The target is NADH-quinone reductase from Gammaproteobacteria.

Target sequence: MNLQIISLEGQTYLVNTIDENGVHPLEDRNKRPMQFHCLEEIKDYLNPRAYDEVWLEQRTPYEEMCGLGDDTGPLRVQLHWS

Starting antibody Fv, numbered sequentially along each chain: VH: QVQLQESGPGLVKPSETLSLTCTVSGFSVSDYGVHWVRQAPGKGLEWLGVIYFSGYTYYNTPFTSRLTISVDTSKNQFSLKLSSVTAADTAVYYCARRINGEFDHWGQGTLVTVSS VL: EIVLTQSPDFQSVTPKEKVTITCRASQSVGNFLHWYQQKPDQSPKLLIKHVSELESGIPSRFSGSGSGTDFTLTINSLEAEDAATYYCQQSSPSPATFGQGTKLEIK

In silico complex, binder last:
């Protein structure tokens, strides 16, 4: 199981888990994606040892709304949490 | 080994500002938030707030107007200031590290008494 | 805010007996429920994380169970050193909140 962290504009982060069944948002009690304000806050809530890989992706609001792909793709960096 | 240690004056007068320091070692302040929790004598635990290296802070609602949490990265120190204190603020104050929602390391606590 | 209510507030117990402490949340906290032990004049000590995972170094006589809103800490064969106050804590939403505590004393 992998962790995907999506960085949005305005210092907002969303978190997904990824397994063989697909992409699953981390949600609050109202079934809305949980919003985080920094990477440390995400680490505060999650066990980094429960995941094989942790990825940080930069996305723009335009890509979020329209789903547009481009040749450059989203910026992706693997995180190594201890 | 991870260590946290609280320090500050044990006695504060009413209406003044309570000021505490948490000195940390054995982990990078840039990787974890530091939380403050207090315990009034004979009472339970009350979460006060957190600061993260990014500068993001979150304060428990009753304290939003009086509480300031800050970090001095040159000294590996976190500070708590609580203004306009009353006897109700008499408590043992802890700093603690949180990961995965659990507080896995706590300081020893420091008693602050608010008294004339 | 999520209120955690522990039961009982106080219990006088006999060594070797099984002890059960409950924690009820005012709203579902999923599995974000943790247990702490606090002895007099000491800071809290993490016992159990995420309902049922023992923290390293914690004796196996401690166990946790439950889900959603109802959680249980069990001490299967009480030792004299287990006399302490026990707290549950939730972390799913902010702010973090603690139960009021359950004090165990040895008869």
């Amino acid at each position: 199981m992998n962790l995907q962290i999506i960085s949005l504009e305005g210092q907002t982060y969303l978190v997904n888990t990824i397994d063989e069944n697909g992409v699953h948002p981390l949600e609050d009690r109202n079934k809305r994606p949980m919003q985080f304000h920094c990477l440390e806050e995400i680490k505060d809530y999650l066990n980094p040892r429960a995941y094989d890989e942790v990825w940080l992706e930069q996305r723009t609001p335009y890509e979020e709304m329209c789903g547009l792909g481009d040749d450059t793709g989203p910026l992706r960096v693997q995180l190594h949490w201890s | 080994q991870v260590q946290l240690q609280e320090s500050g004056p044990g006695l504060v007068k009413p209406s003044e500002t309570l000021s505490l320091t948490c000195t940390v070692s054995g982990f990078s302040v840039s990787d974890y938030g530091v939380h403050w929790v207090r315990q009034a004598p004979g009472k339970g635990l009350e979460w006060l707030g957190v600061i993260y290296f990014s500068g993001y802070t979150y304060y428990n609602t009753p304290f939003t107007s009086r509480l300031t949490i800050s970090v001095d990265t040159s000294k590996n120190q976190f500070s708590l200031k609580l203004s306009s204190v009353t006897a109700a603020d008499t408590a043992v104050y802890y700093c603690a590290r949180r990961i995965n929602g659990e507080f896995d390391h706590w300081g020893q606590g420091t008693l602050v008494t608010v008294s004339s | 805010e999520i209120v955690l209510t522990q039961s009982p507030d106080f219990q006088s117990v006999t060594p070797k007996e099984k002890v059960t402490i409950t924690c009820r949340a005012s709203q579902s906290v999923g599995n974000f429920l943790h247990w702490y032990q606090q002895k007099p004049d000491q800071s809290p000590k993490l016992l159990i994380k995420h309902v049922s995972e023992l923290e390293s170094g914690i004796p196996s006589r401690f166990s946790g169970s439950g889900s959603g809103t109802d959680f249980t800490l069990t001490i299967n064969s009480l030792e004299a050193e287990d006399a302490a106050t026990y707290y549950c804590q939730q972390s799913s939403p902010s702010p973090a909140t603690f139960g009021q505590g359950t004090k165990l004393e040895i008869k």

All structures and changes in binding described here are computed predictions, not measurements.

The first variant, heavy-chain Y52N/S54V in CDR-H2, ranks far worse than the starting design, which remains the template. In the template, heavy-chain Y52 lies against target C38, E40, E41 and D44 and hydrogen-bonds to D44, while heavy-chain S54 only grazes C38 and E40. The variant cannot be placed reliably on the target. Losing the broad tyrosine ring is a plausible cause, although the two changes are not separated.

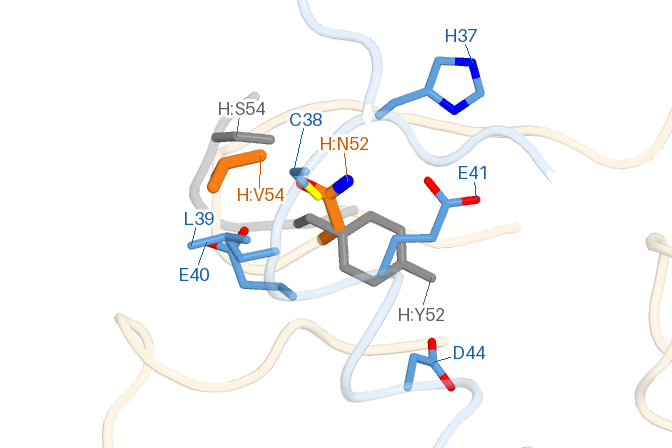
Heavy-chain Y52N/S54V laid onto the template's pose, with old side chains in gray, new ones in orange and target residues, including C38, E40, E41 and D44, in blue. In every panel, a dashed line is a polar contact in that particular model; the text follows the consensus of the predictions, so the two can differ.

Heavy-chain F53E, in the same loop, is expected to reduce affinity and is set aside. The phenylalanine makes only marginal contact with target E40, and the variant has no dependable binding geometry. A carboxylate placed so near E40 may be repelled by it.

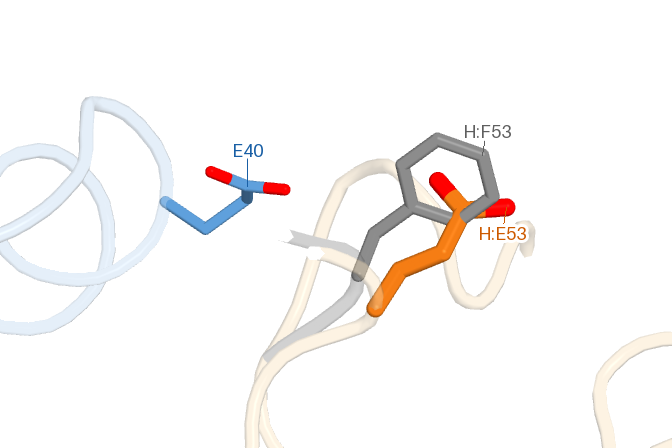
Heavy-chain F53E beside target E40.

In CDR-H3, heavy-chain N100G gives a far better predicted binder and becomes the template. The asparagine rests against target L46, N47 and P48, while its backbone hydrogen-bonds to the backbone of K43 and D44. Glycine gives up the packing but keeps those bonds, and heavy-chain S54 gains a backbone hydrogen bond to target E40. A contact is not always a benefit: a side chain here probably crowds the target or strains the loop, whereas glycine lets the backbones meet comfortably.

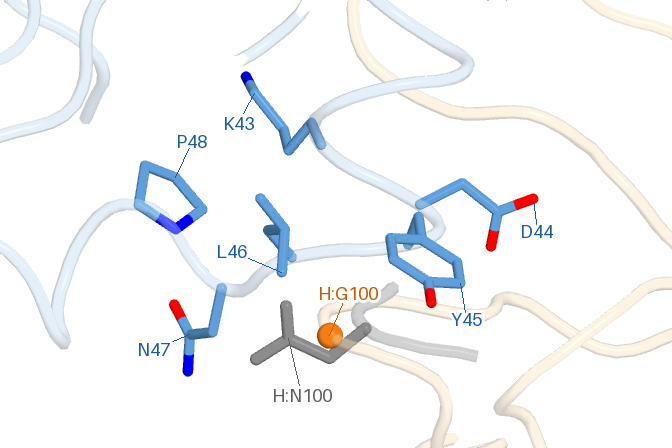
Heavy-chain N100G with target residues K43 through P48.

Combining heavy-chain D31G/V50M/F53W with light-chain S92L is expected to reduce affinity greatly, so none of these changes is kept. Heavy-chain M50 now reaches target Y45, and light-chain L92 in CDR-L3 settles against L26, M34 and Y45, where their predecessors made only glancing contacts. Heavy-chain G31 and W53 stay at the fringe of the interface, and light-chain Q27 loses its packing against target R29. The added hydrophobic contact does not rescue the variant, and the contacts do not reveal which change does the harm.

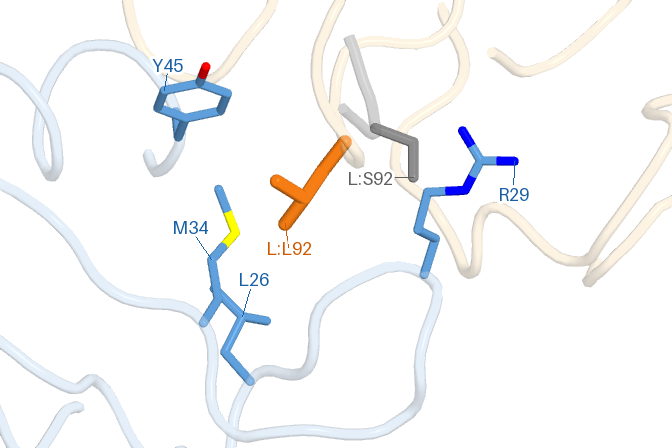
Light-chain S92L among target L26, R29, M34 and Y45.

Heavy-chain Y56P with light-chain F32R ranks better, and both changes enter the template. Proline lies against target H37, as the tyrosine did. In CDR-L1, the phenylalanine contacted target Y45 and L46; arginine still leans on Y45 and also hydrogen-bonds to its backbone, which a phenyl ring cannot do. Heavy-chain D31 gains a backbone hydrogen bond to target K43, and heavy-chain S54 and Y58 gain hydrogen bonds to target E40 and H37, respectively. In exchange, heavy-chain R98 loses its salt bridge with target D44, and some packing against target C38 and K43 disappears. The new polar contacts may outweigh these losses, but this comparison cannot credit either change alone.

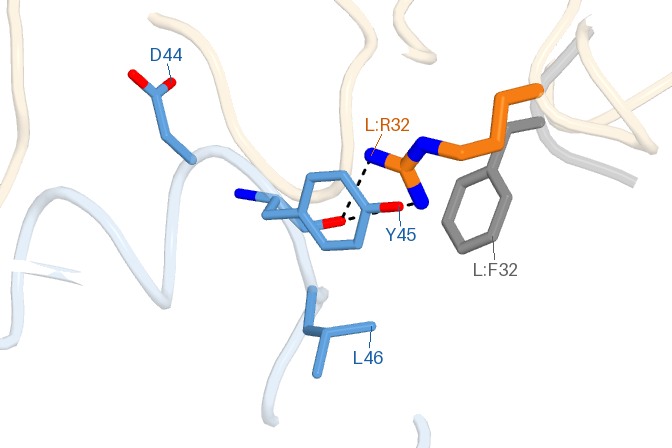
Light-chain F32R with target D44, Y45 and L46.

Heavy-chain F53S leaves predicted affinity about the same and is not adopted. Serine, like phenylalanine, only brushes target E40. Elsewhere, heavy-chain Y32 and I99 move against target K43 and heavy-chain P56 against C38, without evident benefit. The aromatic ring at position 53 therefore seems dispensable, which suggests that F53E suffers from its added charge.

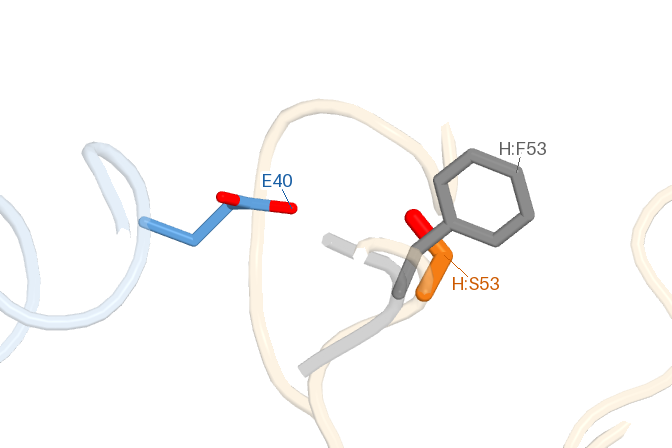
Heavy-chain F53S beside target E40.

The CDR-H1 change heavy-chain D31N produces a far poorer predicted binder, so the template keeps aspartate. The backbone hydrogen bond to target K43 is lost, leaving asparagine in faint contact with E40 and K43, and extra packing by heavy-chain P56 and I99 does not compensate. Because the two side chains are nearly the same size, charge is the likely difference: aspartate may help hold the loop near the positive K43.

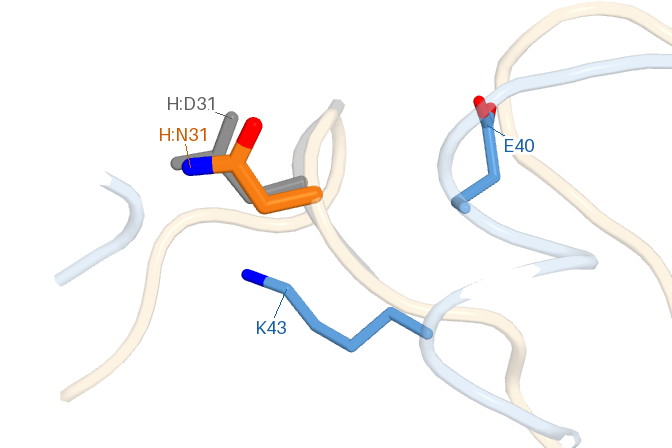
Heavy-chain D31N near target E40 and K43.

Heavy-chain D31R/Y52V/Y58H/R98K ranks far worse and is discarded. In the template, heavy-chain D31 engages target K43, Y52 covers the surface from C38 to D44, Y58 hydrogen-bonds to H37 and E41, and R98 lies against D44. No trustworthy complex emerges for the variant, so its contacts cannot be compared. Reversing the charge at position 31 and removing the ring at 52 are both suspects, given the earlier variants, but neither is isolated here.

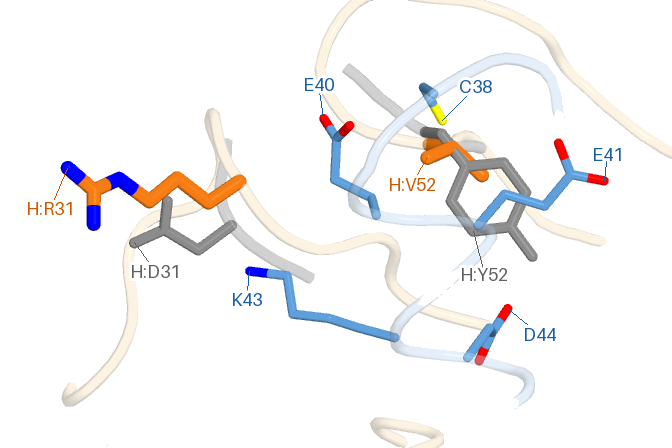
Heavy-chain D31R/Y52V laid onto the template's pose, with target C38, E40, E41, K43 and D44.

Light-chain P93D, in CDR-L3, is expected to enhance affinity and is carried forward. Proline has no consistent contact with the target, whereas aspartate forms a salt bridge with R29 in a target loop. The gain probably comes from giving an idle position a charge that complements its neighbor. Compare heavy-chain F53E, which puts the same charge beside an acidic target residue.

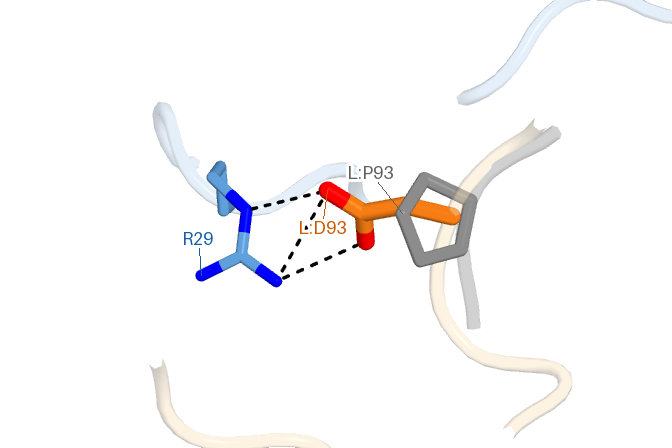
Light-chain P93D with target R29.

Heavy-chain P56Y, which restores the starting residue, ranks about the same, and the template retains proline. Either ring sits against target H37. With tyrosine, heavy-chain S54 and I99 regain packing against target C38 and K43, while hydrogen bonds from heavy-chain S54 to target E40 and from heavy-chain Y58 to target H37 and E41 are lost. The trade appears even, which points to light-chain F32R as the likelier source of the gain when it was paired with heavy-chain Y56P.

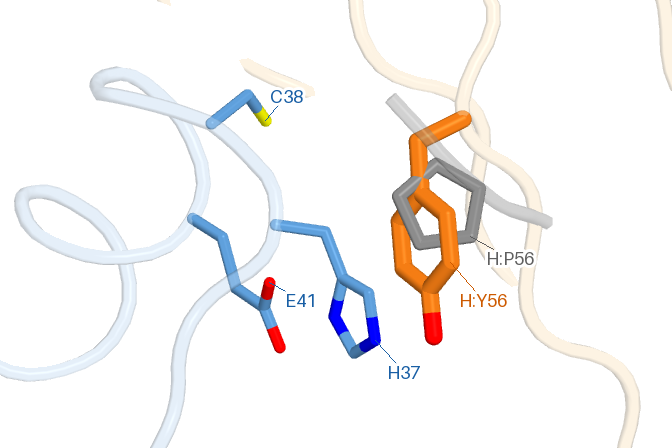
Heavy-chain P56Y with target H37, C38 and E41.

The variant carrying heavy-chain H35N and light-chain S91I is a poorer predicted binder and leaves the template unchanged. Heavy-chain H35, in CDR-H1, hydrogen-bonds to target D44, which the shorter asparagine scarcely reaches. Light-chain position 91 only skims target Y45 with either side chain. The missing bond to D44 is the more visible explanation, though a cost from the bulkier isoleucine cannot be excluded.

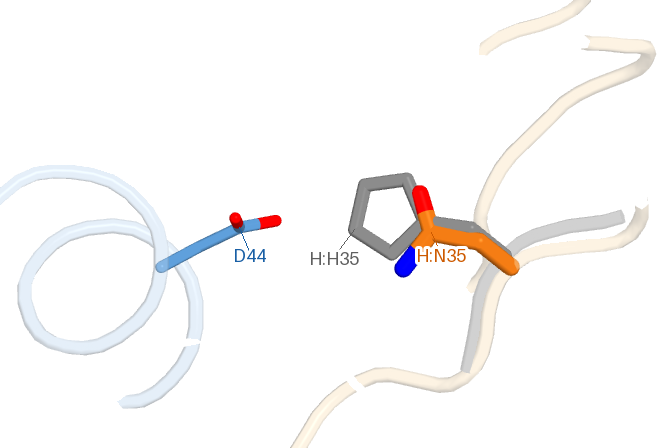
Heavy-chain H35N beside target D44.

On its own, heavy-chain Y52K is expected to reduce affinity sharply, and it is rejected. Lysine might seem a natural partner for target E40, E41 and D44, yet the variant has no convincing placement on the target. A flexible charged chain apparently cannot replace a ring that rests on this helix while its hydroxyl is available to D44. Charge complementarity seems to be no substitute for shape here.

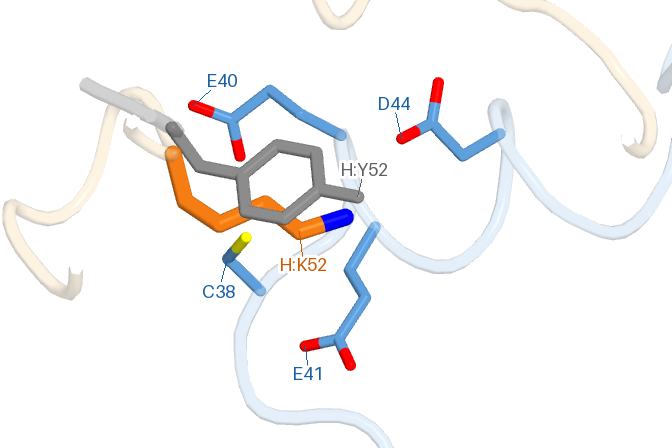
Heavy-chain Y52K laid onto the template's pose, with target C38, E40, E41 and D44.

Heavy-chain G100E ranks far worse, so glycine stays. Glutamate preserves the backbone hydrogen bonds to target K43 and D44 and presses against L46 and N47, much as the original asparagine did. Meanwhile, heavy-chain D31 loses its bond to target K43, and heavy-chain I99 comes away from N47. Both side chains tried at position 100 add contact and rank far below glycine, supporting the inference that there is little room for them.

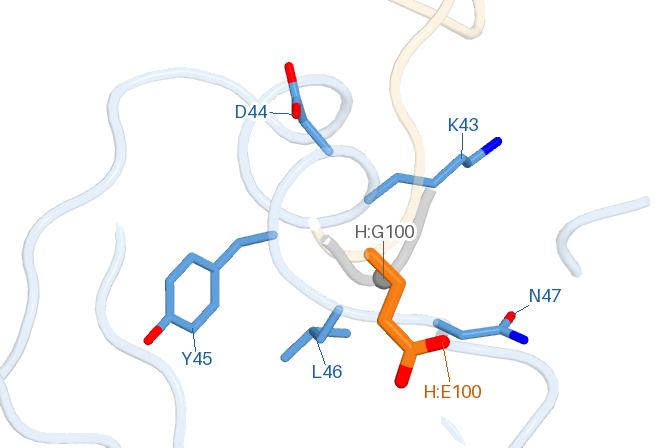
Heavy-chain G100E with target residues K43 through N47.

Heavy-chain Y52S/Y58K/I99N together with light-chain Q27E yields a far poorer predicted binder and is dropped. The changes remove the tyrosine ring over target C38, E40, E41 and D44, the tyrosine bonded to H37 and E41, and the isoleucine resting on N47 and P48. Light-chain Q27 has only slight contact with target R29 in the template, and the variant's pose is too uncertain to show whether glutamate pairs with it. The result matches every other replacement of heavy-chain Y52, although the accompanying changes may contribute.

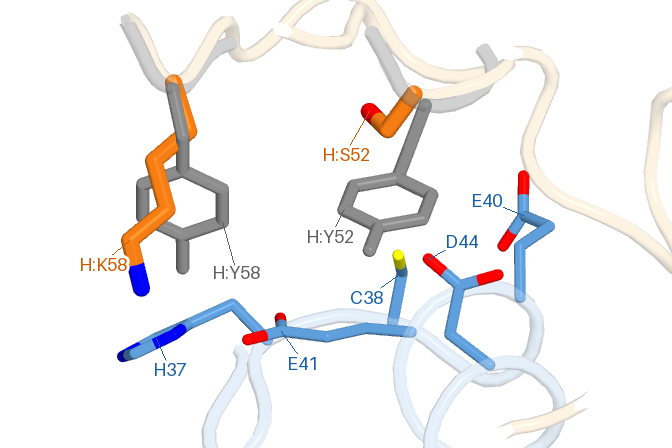
Heavy-chain Y52S/Y58K laid onto the template's pose, with target H37, C38, E40, E41 and D44.

Heavy-chain V34K/F53S/P56Y with light-chain S92N is expected to enhance affinity and becomes the template. In CDR-H1, heavy-chain V34 has no stable target contact, but the longer, positive lysine forms a salt bridge with E40. Heavy-chain S53 also engages that glutamate, through backbone and side-chain hydrogen bonding, where phenylalanine only brushed it. Heavy-chain Y56 keeps the contact with target H37, and light-chain N92 remains as peripheral to R29 and Y45 as the serine was.

Elsewhere, heavy-chain S54 exchanges its bonds to target E40 for packing against C38, heavy-chain I99 regains K43, and heavy-chain Y58 loses its bond to H37. Since F53S and P56Y are each about neutral alone, the lysine is a plausible source of the gain, perhaps in cooperation with S53, but no variant tests it separately.

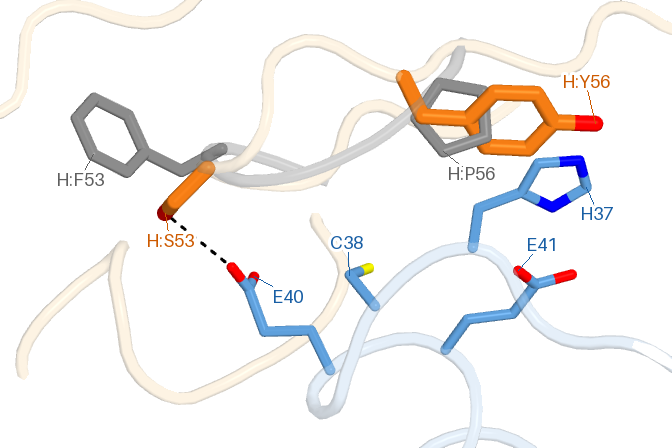
Heavy-chain F53S/P56Y with target H37, C38, E40 and E41.

This variant is the best of the series. It carries heavy-chain V34K/F53S/N100G and light-chain F32R/S92N/P93D, ranks far better than the starting design, and has a confidently predicted interface.

Final sequence: VH: QVQLQESGPGLVKPSETLSLTCTVSGFSVSDYGKHWVRQAPGKGLEWLGVIYSSGYTYYNTPFTSRLTISVDTSKNQFSLKLSSVTAADTAVYYCARRIGGEFDHWGQGTLVTVSS VL: EIVLTQSPDFQSVTPKEKVTITCRASQSVGNRLHWYQQKPDQSPKLLIKHVSELESGIPSRFSGSGSGTDFTLTINSLEAEDAATYYCQQSNDSPATFGQGTKLEIK

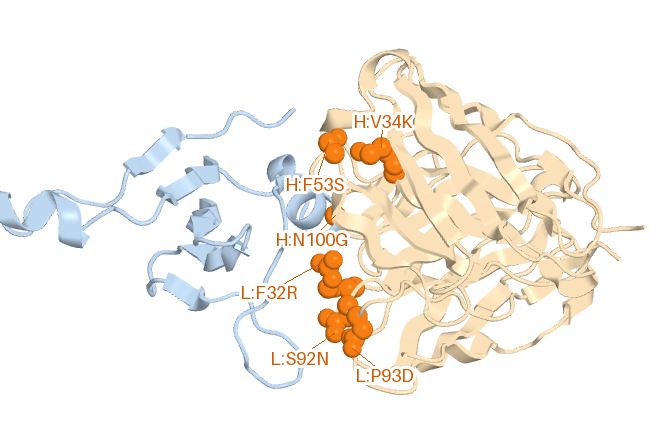
The whole final complex, with the target in pale blue, the binder in pale orange and side chains that differ from the start as orange spheres.

The predictions favor a binder built around the target's helical residues E40, E41, K43, D44 and Y45. At the center, they favor tyrosine at heavy-chain 52 and probably histidine at heavy-chain 35, both hydrogen-bonded to target D44. Glycine at heavy-chain 100 appears to ease the pairing of the CDR-H3 backbone with the target's, alongside heavy-chain G101, while heavy-chain R98 and I99 supply packing. Around this core, the preferred charges match their local partners: aspartate at heavy-chain 31 near target K43, and at light-chain 93 opposite R29. Combined variants also support lysine at heavy-chain 34 with serine at 53 for target E40, and arginine at light-chain 32 for the backbone of Y45. Heavy-chain 56 accepts either tyrosine or proline.

The predictions disfavor replacing heavy-chain Y52, adding bulk at heavy-chain 100, removing the negative charge at heavy-chain 31, and placing an acid at heavy-chain 53 beside target E40. Extra packing alone is a poor guide to predicted affinity, which appears to depend more on a close backbone fit and well-placed polar partners.